Engineer: The target is a phosphodiesterase from Paracoccaceae, possibly just one domain of it. What is the site like?

Analyst: It is a patch of strands and loops where leucines and prolines lie among aspartates. The structures and binding effects discussed here are all predictions, and none is measured.

Engineer: The target sequence is: MLIAQVTDPHVSLPGTILFGGYDPARALTAVLTRLARLDPRPDLVFLTGDLTENGRPEEYAHFLRLLDGFDLPMAAIPGNHDRRDAFAAAFRDSPVLIGGDPAPGLQLGLDLPPALILGLDTLGLEGDPAGALPEERLAWLARRLEAAEGRPALVFMHHPPILTGIAAMDIWRLADPAPLEALLRRHPNVLRVACGHVHRAVEAGFAGTICGVCPSVAWAVPLFEPAIRAPVVRQCPAFQLHALTPSGLVTHTEFLRDFDDRLPRAPRSD

The binder is a nanobody, numbered sequentially along its chain, starting from: QVQLVESGGGLVQPGRSLRLSCAASGYKFTPLIMAWYRQAPGKQRELVASILSTGRAFYADSVKGRFTISRDNGKNTVYLQMNSLKPEDTAVYYCNVEGDGYWGQGTQVTVSS

The predicted pose of the binder on its target:
């Protein structure tokens, strides 16, 4: 079973260029085109939040138009740039599968014989970039993991529960990750916690499993740079492939190395 | 507004075949995942097979090689071809669309000599 993770495309209004160089329509289209040409093709594309820059209905309509002609099955959870109501209104009657009632928030569970695939809703309070996983949403995860009876599980969430060492992003990670950590330690069948949000490839131990941050379709954040003129740095659009076999899970990271953008580079000290 | 209607159950002898159908209505777009579950008396509901909108199918080990799931996306209908039926296959069979939490009423399959 092969799952593509695509995260943080930050789709804006048509024709919008962000940070003087990032074109969401061009970057997301390049990623989708690459996914459609893979052999073997992904069984599922999982979108791990920040689908739009501002959570506006018009941005979601633009996002859906960028999917025209893309035939791979897709599922999505929101990130902190999304708005829960506009996200739900846009996707509920679309080819993109989202969660919701009876699940709390926009949480999504896919029960397949080889694995349980779970998408968490980590949206906090409106206007708060930090993530939250309150008791009701955590209890849903606990029930789904209990019902899996030890089958392999993959957990997708936007806000990472880990400290990355990138202070500007760590202040907006999942708030109070300890209850999630305690839950996941009881379920060793959780093979990976797959996140977005940080716009960088990060890997860490968490709860006896691997917590990974998928690099974004969009820009990257600066890595340990003491002074920069721009809030973002250049990175090729990226995605991850999570391959589940009888021998376990393997995750690959792919960068579209021939993709050219016009994002400013971090200042040089020379 | 979403409705799932299972049909094709019945009483059959061991080694025989049945074909189940489930029609899904109330969807604007092709469901991403359609699935068959079954529940024997006094047991929990168990996942039997799933099929993606692409036709990619997955099976529980207990039915692999005997059961075939298929779908008609034009009709939003999922099928379960059940060959070489065993008494252990006796259950109520439910179809489900993953991510919605909707269930049909089920169709009884009884495998008995």
């Amino acid at each position: 079973m092969l799952i593509a993770q695509v995260t943080d495309p930050h789709v804006s209004l048509p024709g919008t260029i962000l940070f003087g160089g990032y074109d969401p329509a061009r970057a997301l289209t390049a990623v989708l085109t690459r996914l459609a040409r893979l052999d073997p093709r992904p069984d599922l594309v999982f979108l791990t939040g920040d689908l739009t820059e501002n959570g506006r209905p018009e941005e979601y309509a633009h996002f859906l138009r960028l999917l025209d002609g893309f035939d791979l099955p897709m599922a999505a959870i929101p990130g902190n740039h999304d708005r829960r109501d506009a996200f739900a209104a846009a996707f509920r009657d679309s080819p993109v599968l989202i969660g919701g009632d009876p699940a709390p928030g926009l949480q999504l569970g896919l029960d397949l014989p080889p694995a349980l695939i779970l998408g968490l809703d980590t949206l906090g309070l409106e206007g708060d970039p930090a993530g939250a996983l309150p008791e009701e949403r955590l209890a849903w995860l606990a029930r789904r993991l209990e019902a899996a009876e030890g089958r392999p599980a993959l957990v997708f969430m936007h806000h990472p529960p880990i400290l990355t060492g990138i202070a500007a992003m760590d202040i907006w990670r999942l708030a109070d990750p300890a209850p999630l950590e305690a839950l996941l330690r009881r379920h060793p069948n959780v093979l990976r916690v797959a996140c977005g949000h940080v716009h960088r490839a990060v890997e860490a131990g968490f709860a006896g499993t691997i917590c990974g941050v998928c690099p974004s379709v969009a820009w990257a954040v600066p890595l340990f740079e003491p002074a920069i003129r721009a809030p973002v740095v250049r990175q090729c659009p990226a995605f991850q492939l999570h391959a589940l076999t009888p021998s376990g899970l393997v995750t690959h990271t792919e960068f579209l190395r021939d993709f050219d953008d016009r994002l400013p580079r971090a200042p040089r000290s020379d | 507004q979403v409705q799932l209607v299972e049909s094709g159950g019945g009483l059959v002898q061991p080694g025989r075949s049945l074909r189940l159908s489930c029609a899904a209505s109330g969807y604007k777009f092709t469901p991403l995942i359609m699935a068959w579950y079954r529940q024997a008396p006094g047991k929990q509901r168990e996942l039997v097979a799933s099929i993606l909108s692409t036709g990619r199918a997955f099976y529980a080990d207990s039915v692999k090689g005997r059961f075939t799931i298929s779908r008609d996306n034009g009709k939003n209908t999922v099928y379960l071809q059940m060959n070489s039926l065993k008494p252990e296959d006796t259950a109520v069979y439910y179809c489900n669309v993953e991510g919605d939490g909707y269930w049909g009423q089920g169709t009884q399959v009884t495998v008995s000599s």

How does it sit?

Analyst: In the binder's CDR1, Lys28 and Phe29 meet the target's Asp93 loop, while Leu32 lies against target Leu44, Pro73, Met74 and Leu97. CDR2 reaches target Asp43, Pro73 and Pro113, and framework residues Tyr37 and Leu47 meet the stretch around target Asp111. This is our template until a mutant outranks it.

Engineer: What happens with p.Leu32Phe in CDR1 and p.Tyr59His in CDR2?

Analyst: The mutant ranks far lower, with no reliable placement on the target. Binder Leu32 sits in a hydrophobic patch, whereas Tyr59 only grazes target Pro113. A rigid ring may fit that patch poorly, but the two substitutions cannot be separated.

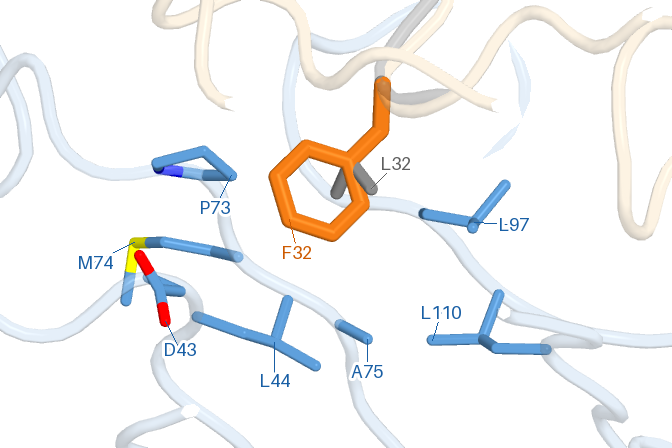
The p.Leu32Phe substitution laid onto the template's pose near target Leu44, Pro73, Met74 and Leu97, with the old side chain gray, the new one orange and target residues blue. Here and below, any dashes link polar atoms that lie close in one sampled model; only those that persist from model to model count as bonds in the text.

Engineer: And p.Leu52Pro in CDR2?

Analyst: Computed binding goes down sharply. Leu52 rests against target Asp43, and with proline the docking becomes uncertain. Proline restricts the backbone and lacks an amide hydrogen, so it may distort the loop.

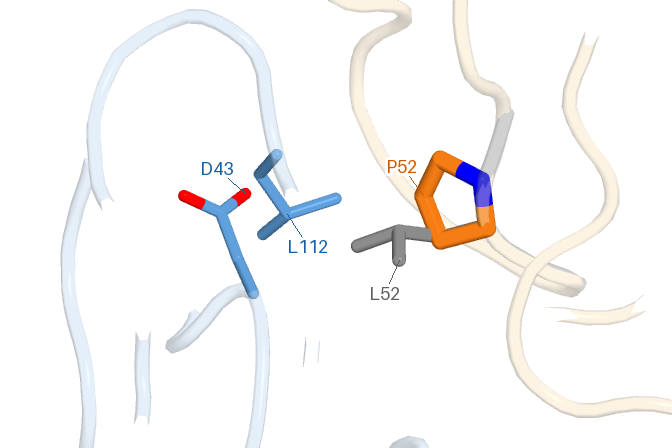
The p.Leu52Pro substitution laid onto the template's pose, with target Asp43 and Leu112.

Engineer: What does p.Phe29Gln do in CDR1?

Analyst: The ranking hardly moves. Phe29 lies along target Asp93, Ser94 and Pro95. Glutamine gives up Pro95 but hydrogen-bonds to the Asp93 backbone, perhaps an even trade. The template stays.

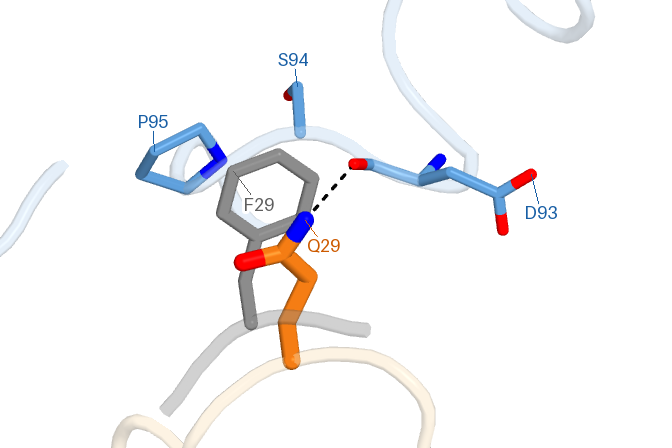
The p.Phe29Gln substitution beside target Asp93, Ser94 and Pro95.

Engineer: How about p.Ile33Leu, also in CDR1?

Analyst: Computed binding goes up, and this becomes the template. Isoleucine touches target Leu112, while leucine reaches Leu110 as well. Branching farther from the backbone seems to suit this hydrophobic strand surface.

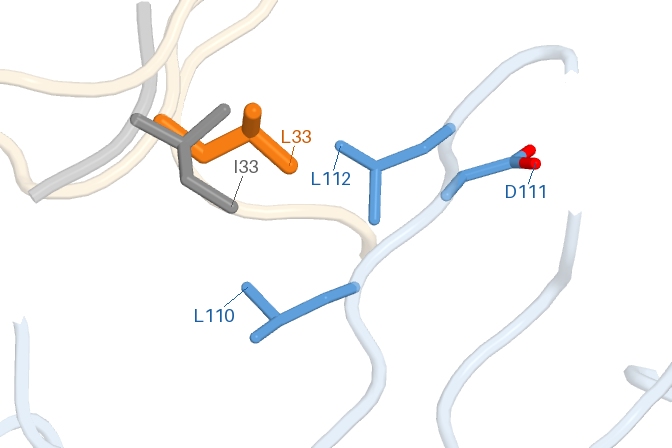
The p.Ile33Leu substitution beside target Leu110, Asp111 and Leu112.

Engineer: What about p.Phe58Leu in CDR2 with p.Asp100Glu in CDR3?

Analyst: That mutant ranks much lower and has no dependable pose. In the template, Phe58 covers target Met1, Leu112, Pro113 and Pro114, while Asp100 hydrogen-bonds to target Trp140 and forms a salt bridge with Arg144. Leucine offers less surface and glutamate moves the charge outward; either could contribute.

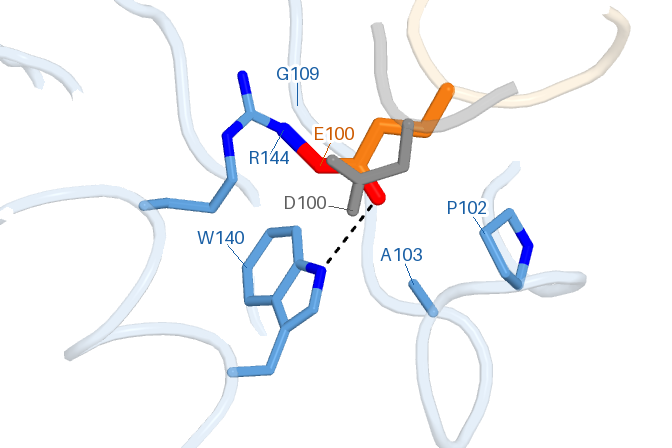
The p.Asp100Glu substitution near target Trp140 and Arg144.

Engineer: And p.Lys28Asn in CDR1 with p.Arg56Tyr in CDR2?

Analyst: Computed binding goes down steeply, and the binder shifts. The salt bridges from Lys28 to target Asp93 and from Arg56 to target Asp43 both disappear. Asn28 finds no lasting partner, and binder Phe29 leaves the Asp93 loop. Tyr56 hydrogen-bonds to the backbone of target Asp71 and lies against Leu72 and Pro73. That and new packing by binder Leu52 and Phe58 apparently fail to compensate.

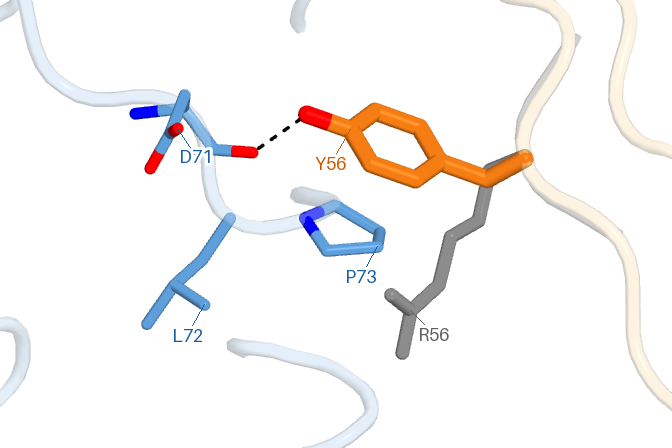
The p.Arg56Tyr substitution near target Asp71, Leu72 and Pro73, with the old binder laid onto the new pose.

Engineer: What does p.Lys28Thr do by itself?

Analyst: Computed binding is essentially level, so the template stays. Threonine replaces the salt bridge to target Asp93 with a hydrogen bond. A positive charge therefore seems dispensable here, which casts some suspicion on the loss of Arg56 in the previous mutant, without isolating it.

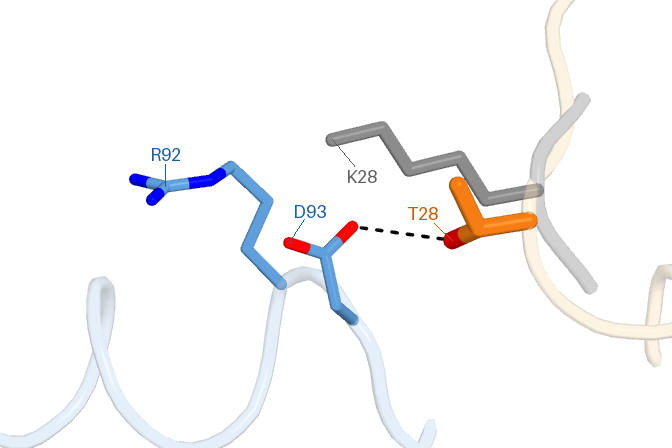
The p.Lys28Thr substitution beside target Arg92 and Asp93.

Engineer: How does p.Lys28Arg fare with p.Ser50Arg in CDR2?

Analyst: It ranks far below the template, and its position on the target is unresolved. Arg28 retains the charge that pairs with target Asp93. Ser50, however, hydrogen-bonds to the backbone of target Asp111 and nestles against Leu112, where arginine may lack room. The pair alone cannot establish that.

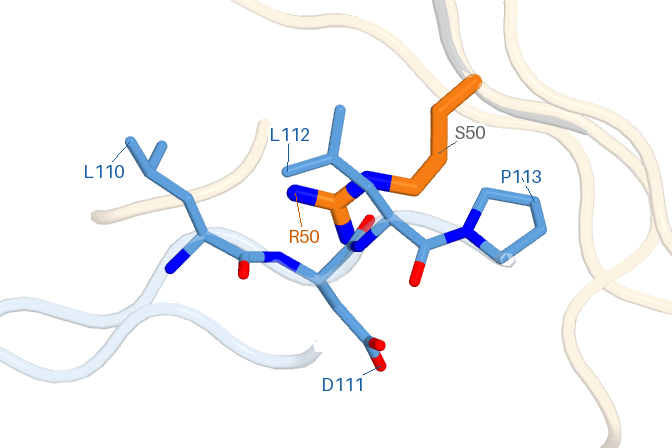
The p.Ser50Arg substitution laid onto the template's pose, with target Leu110, Asp111, Leu112 and Pro113.

Engineer: What about p.Gly99Ser and p.Asp100Gly, both in CDR3?

Analyst: The mutant ranks higher, and both substitutions enter the template. Gly99 only brushes target Gly109, whereas serine hydrogen-bonds to the Asp111 backbone. Gly100 gives up the links to target Trp140 and Arg144 and holds no persistent contact. The new bond, a more flexible loop or less negative charge could each help; neither substitution can claim the credit alone.

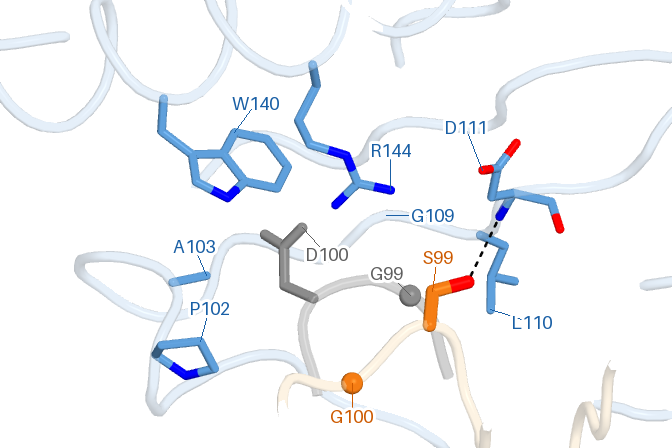
The p.Gly99Ser and p.Asp100Gly substitutions, with target Gly109, Asp111, Trp140 and Arg144.

Engineer: What comes of p.Phe29Tyr?

Analyst: There is little change in computed binding, and it is not carried forward. Tyrosine keeps the packing along target Asp93, Ser94 and Pro95 and adds a hydrogen bond to the Asp93 backbone. That bond may do little better than the water it displaces.

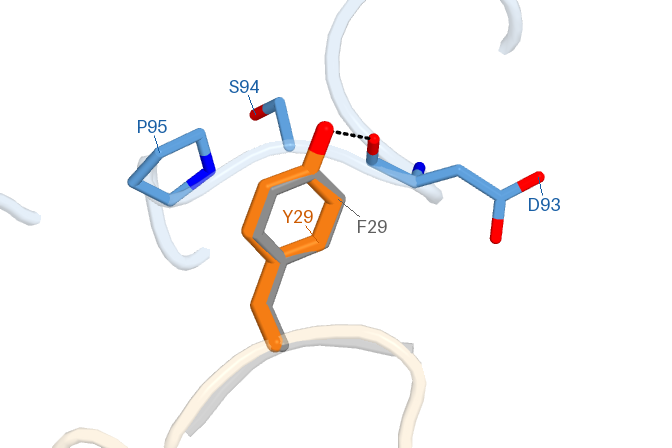
The p.Phe29Tyr substitution beside target Asp93, Ser94 and Pro95.

Engineer: And p.Phe29Thr together with p.Leu52Lys?

Analyst: Computed binding goes down a long way, and no trustworthy pose emerges. Threonine may be too short to follow the target's Asp93 loop as Phe29 does. Lysine could in principle pair with target Asp43, which Leu52 touches, but it would also sit close to binder Arg56. Which substitution matters remains open.

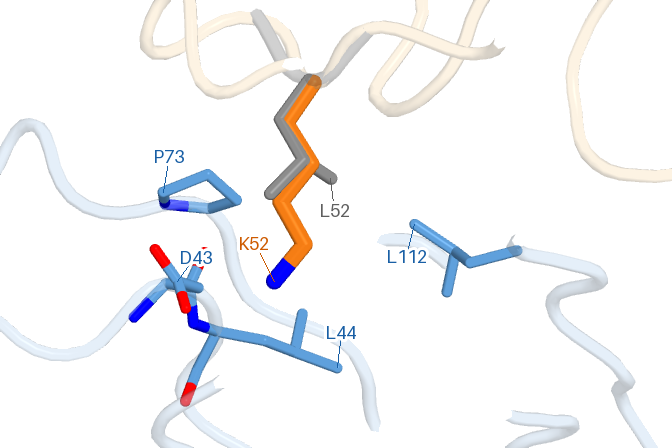
The p.Leu52Lys substitution laid onto the template's pose, with target Asp43, Leu44, Pro73 and Leu112.

Engineer: What does p.Glu98Asn do in CDR3?

Analyst: This mutant ranks higher and takes over as the template. Both side chains touch target Leu97, and neighboring binder Ser99 now packs against target Leu110. A shorter, neutral residue is plausibly easier to bury beside leucine, especially on an acidic surface.

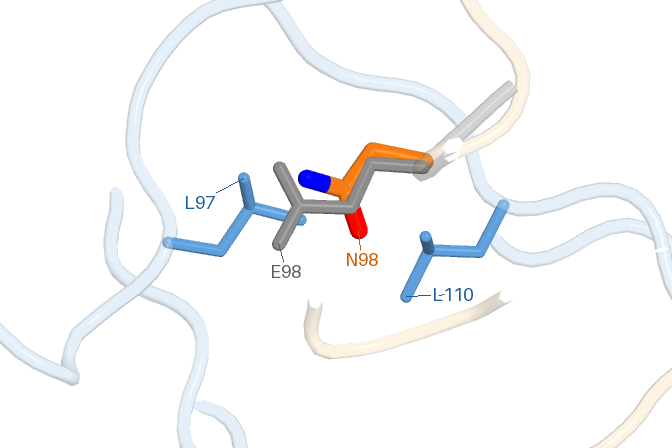
The p.Glu98Asn substitution beside target Leu97 and Leu110.

Engineer: How about p.Phe29His?

Analyst: It ranks about even with the template, which stays. Histidine preserves the contacts with target Asp93, Ser94 and Pro95 and hydrogen-bonds to the Asp93 backbone. As with glutamine and tyrosine, that bond brings no clear net gain.

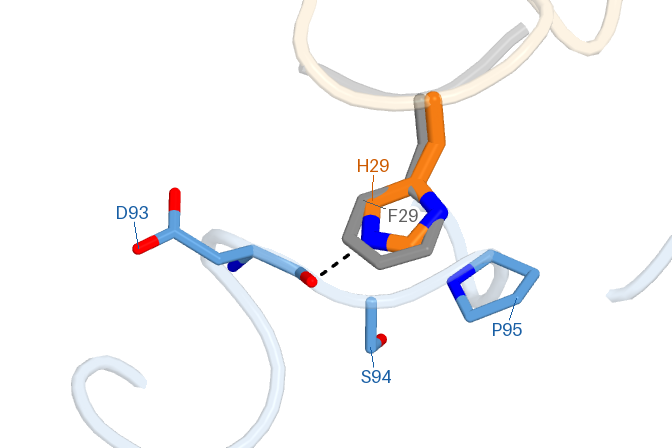
The p.Phe29His substitution beside target Asp93, Ser94 and Pro95.

Engineer: And p.Ser50Phe?

Analyst: Computed binding goes down markedly. The ring lies against target Leu112, Pro113 and Pro114, but serine's hydrogen bond to the Asp111 backbone is gone. Binder Tyr37 also loses its bond to Asp111, and binder Leu32 and Leu33 come away from target Leu110. The bulk appears to wedge the surfaces apart, which would also fit the mutant carrying arginine here.

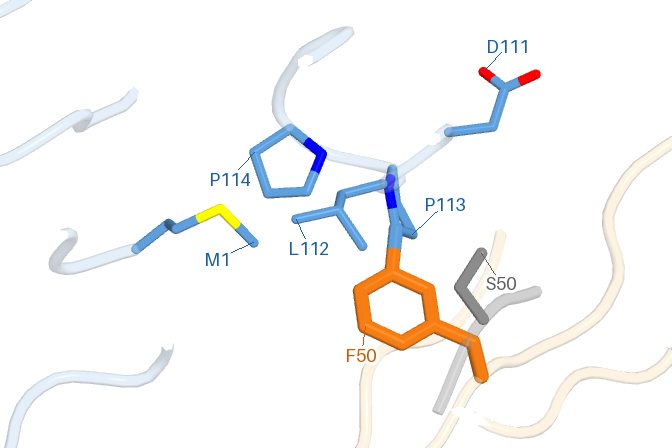
The p.Ser50Phe substitution, with target Asp111, Leu112, Pro113 and Pro114.

Engineer: What about p.Ser53Phe in CDR2?

Analyst: The rank is practically unchanged, so serine stays. It scarcely reaches target Pro73, whereas phenylalanine lies along Asp71, Leu72 and Pro73, and binder Leu52 gains contact with Pro73 too. The contacts do not explain why this extra packing earns nothing.

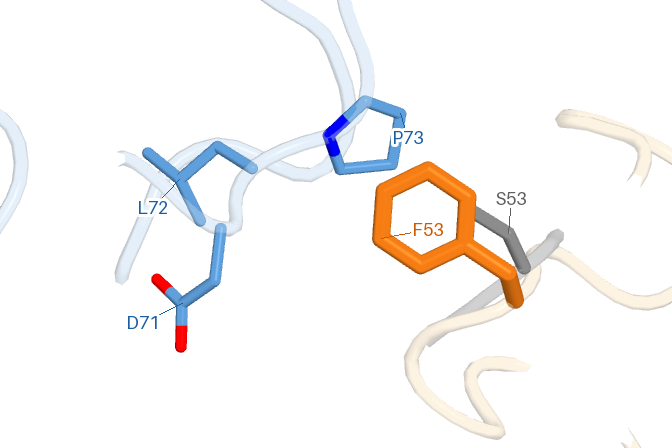
The p.Ser53Phe substitution beside target Asp71, Leu72 and Pro73.

Engineer: What does p.Phe58Leu do on its own?

Analyst: It ranks lower. Leucine still touches target Leu112, Pro113 and Pro114 but loses Met1, suggesting that the broad ring covers this surface better. The decline is milder than when it accompanied p.Asp100Glu, although the template has changed since then.

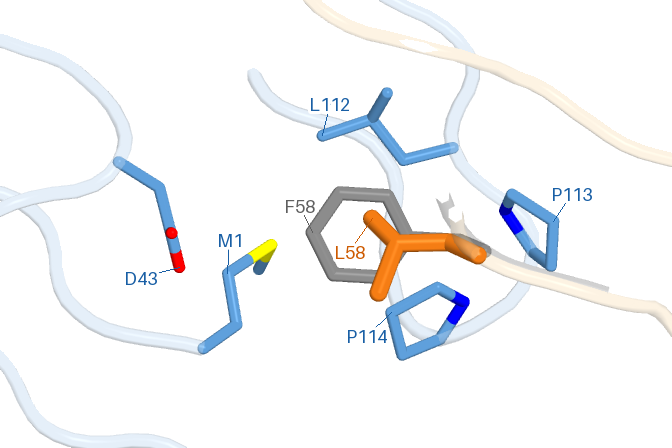
The p.Phe58Leu substitution, with target Met1, Leu112, Pro113 and Pro114.

Engineer: And p.Leu32Tyr in CDR1 with p.Gly100Arg in CDR3?

Analyst: Down goes computed binding, by a wide margin. Tyr32 keeps target Leu97 and hydrogen-bonds to the Arg92 backbone, but abandons Leu44, Pro73, Met74 and Leu110. Arg100, like glycine, only skims the target near Asp101. Binder Pro31 gains target Pro95 and binder Asn98 gains target Asp111, while Lys28 and Phe29 lose Asp93. The lost hydrophobic packing is a likely cause, though neither substitution is isolated.

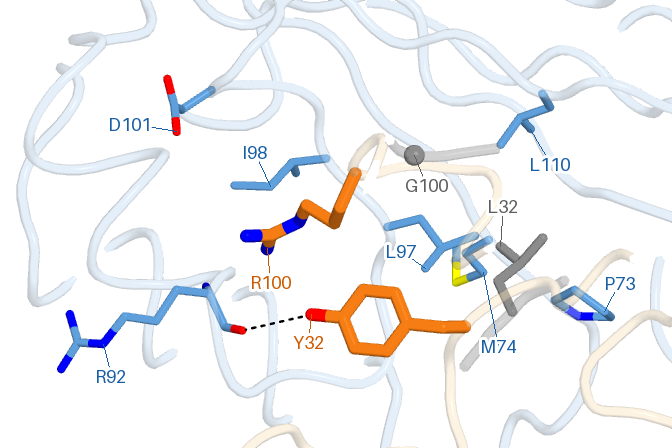
The p.Leu32Tyr and p.Gly100Arg substitutions, with target Pro73, Met74, Arg92, Leu97, Asp101 and Leu110.

Engineer: Which design is best overall?

Analyst: The template carrying p.Ile33Leu, p.Glu98Asn, p.Gly99Ser and p.Asp100Gly. It ranks far higher than the start, and its interface is predicted with confidence.

Its sequence is: QVQLVESGGGLVQPGRSLRLSCAASGYKFTPLLMAWYRQAPGKQRELVASILSTGRAFYADSVKGRFTISRDNGKNTVYLQMNSLKPEDTAVYYCNVNSGGYWGQGTQVTVSS

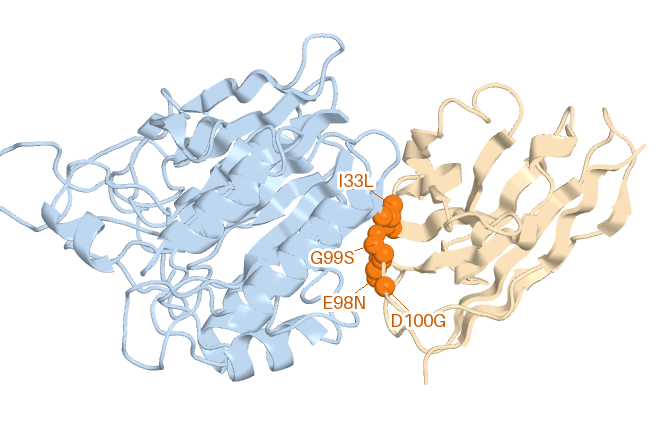
The whole final complex, with the target pale blue, the binder pale orange and the side chains that differ from the start as orange spheres.

Engineer: So what does this target want from a binder?

Analyst: The predictions favor close hydrophobic packing: binder Leu32 against the patch around target Met74 and Leu97, Leu33 against target Leu110 and Leu112, and Phe58 spanning target Met1 and the Pro113 loop. They also favor hydrogen bonds around target Asp111, with binder Tyr37 alongside small serines at 50 and 99 that reach its backbone. CDR3 does better with neutral asparagine at 98, and glycine at 100 works in combination with Ser99.

Binder Leu52 and Arg56 beside target Asp43 look worth keeping, though Arg56 is never changed alone. There is latitude at 28 for threonine, at 29 for glutamine, tyrosine or histidine, and at 53 for phenylalanine, all without predicted gain. The predictions argue against bulk at 50, proline at 52 and shrinking the ring at 58, and less firmly against aromatics at 32, which appear only in paired substitutions.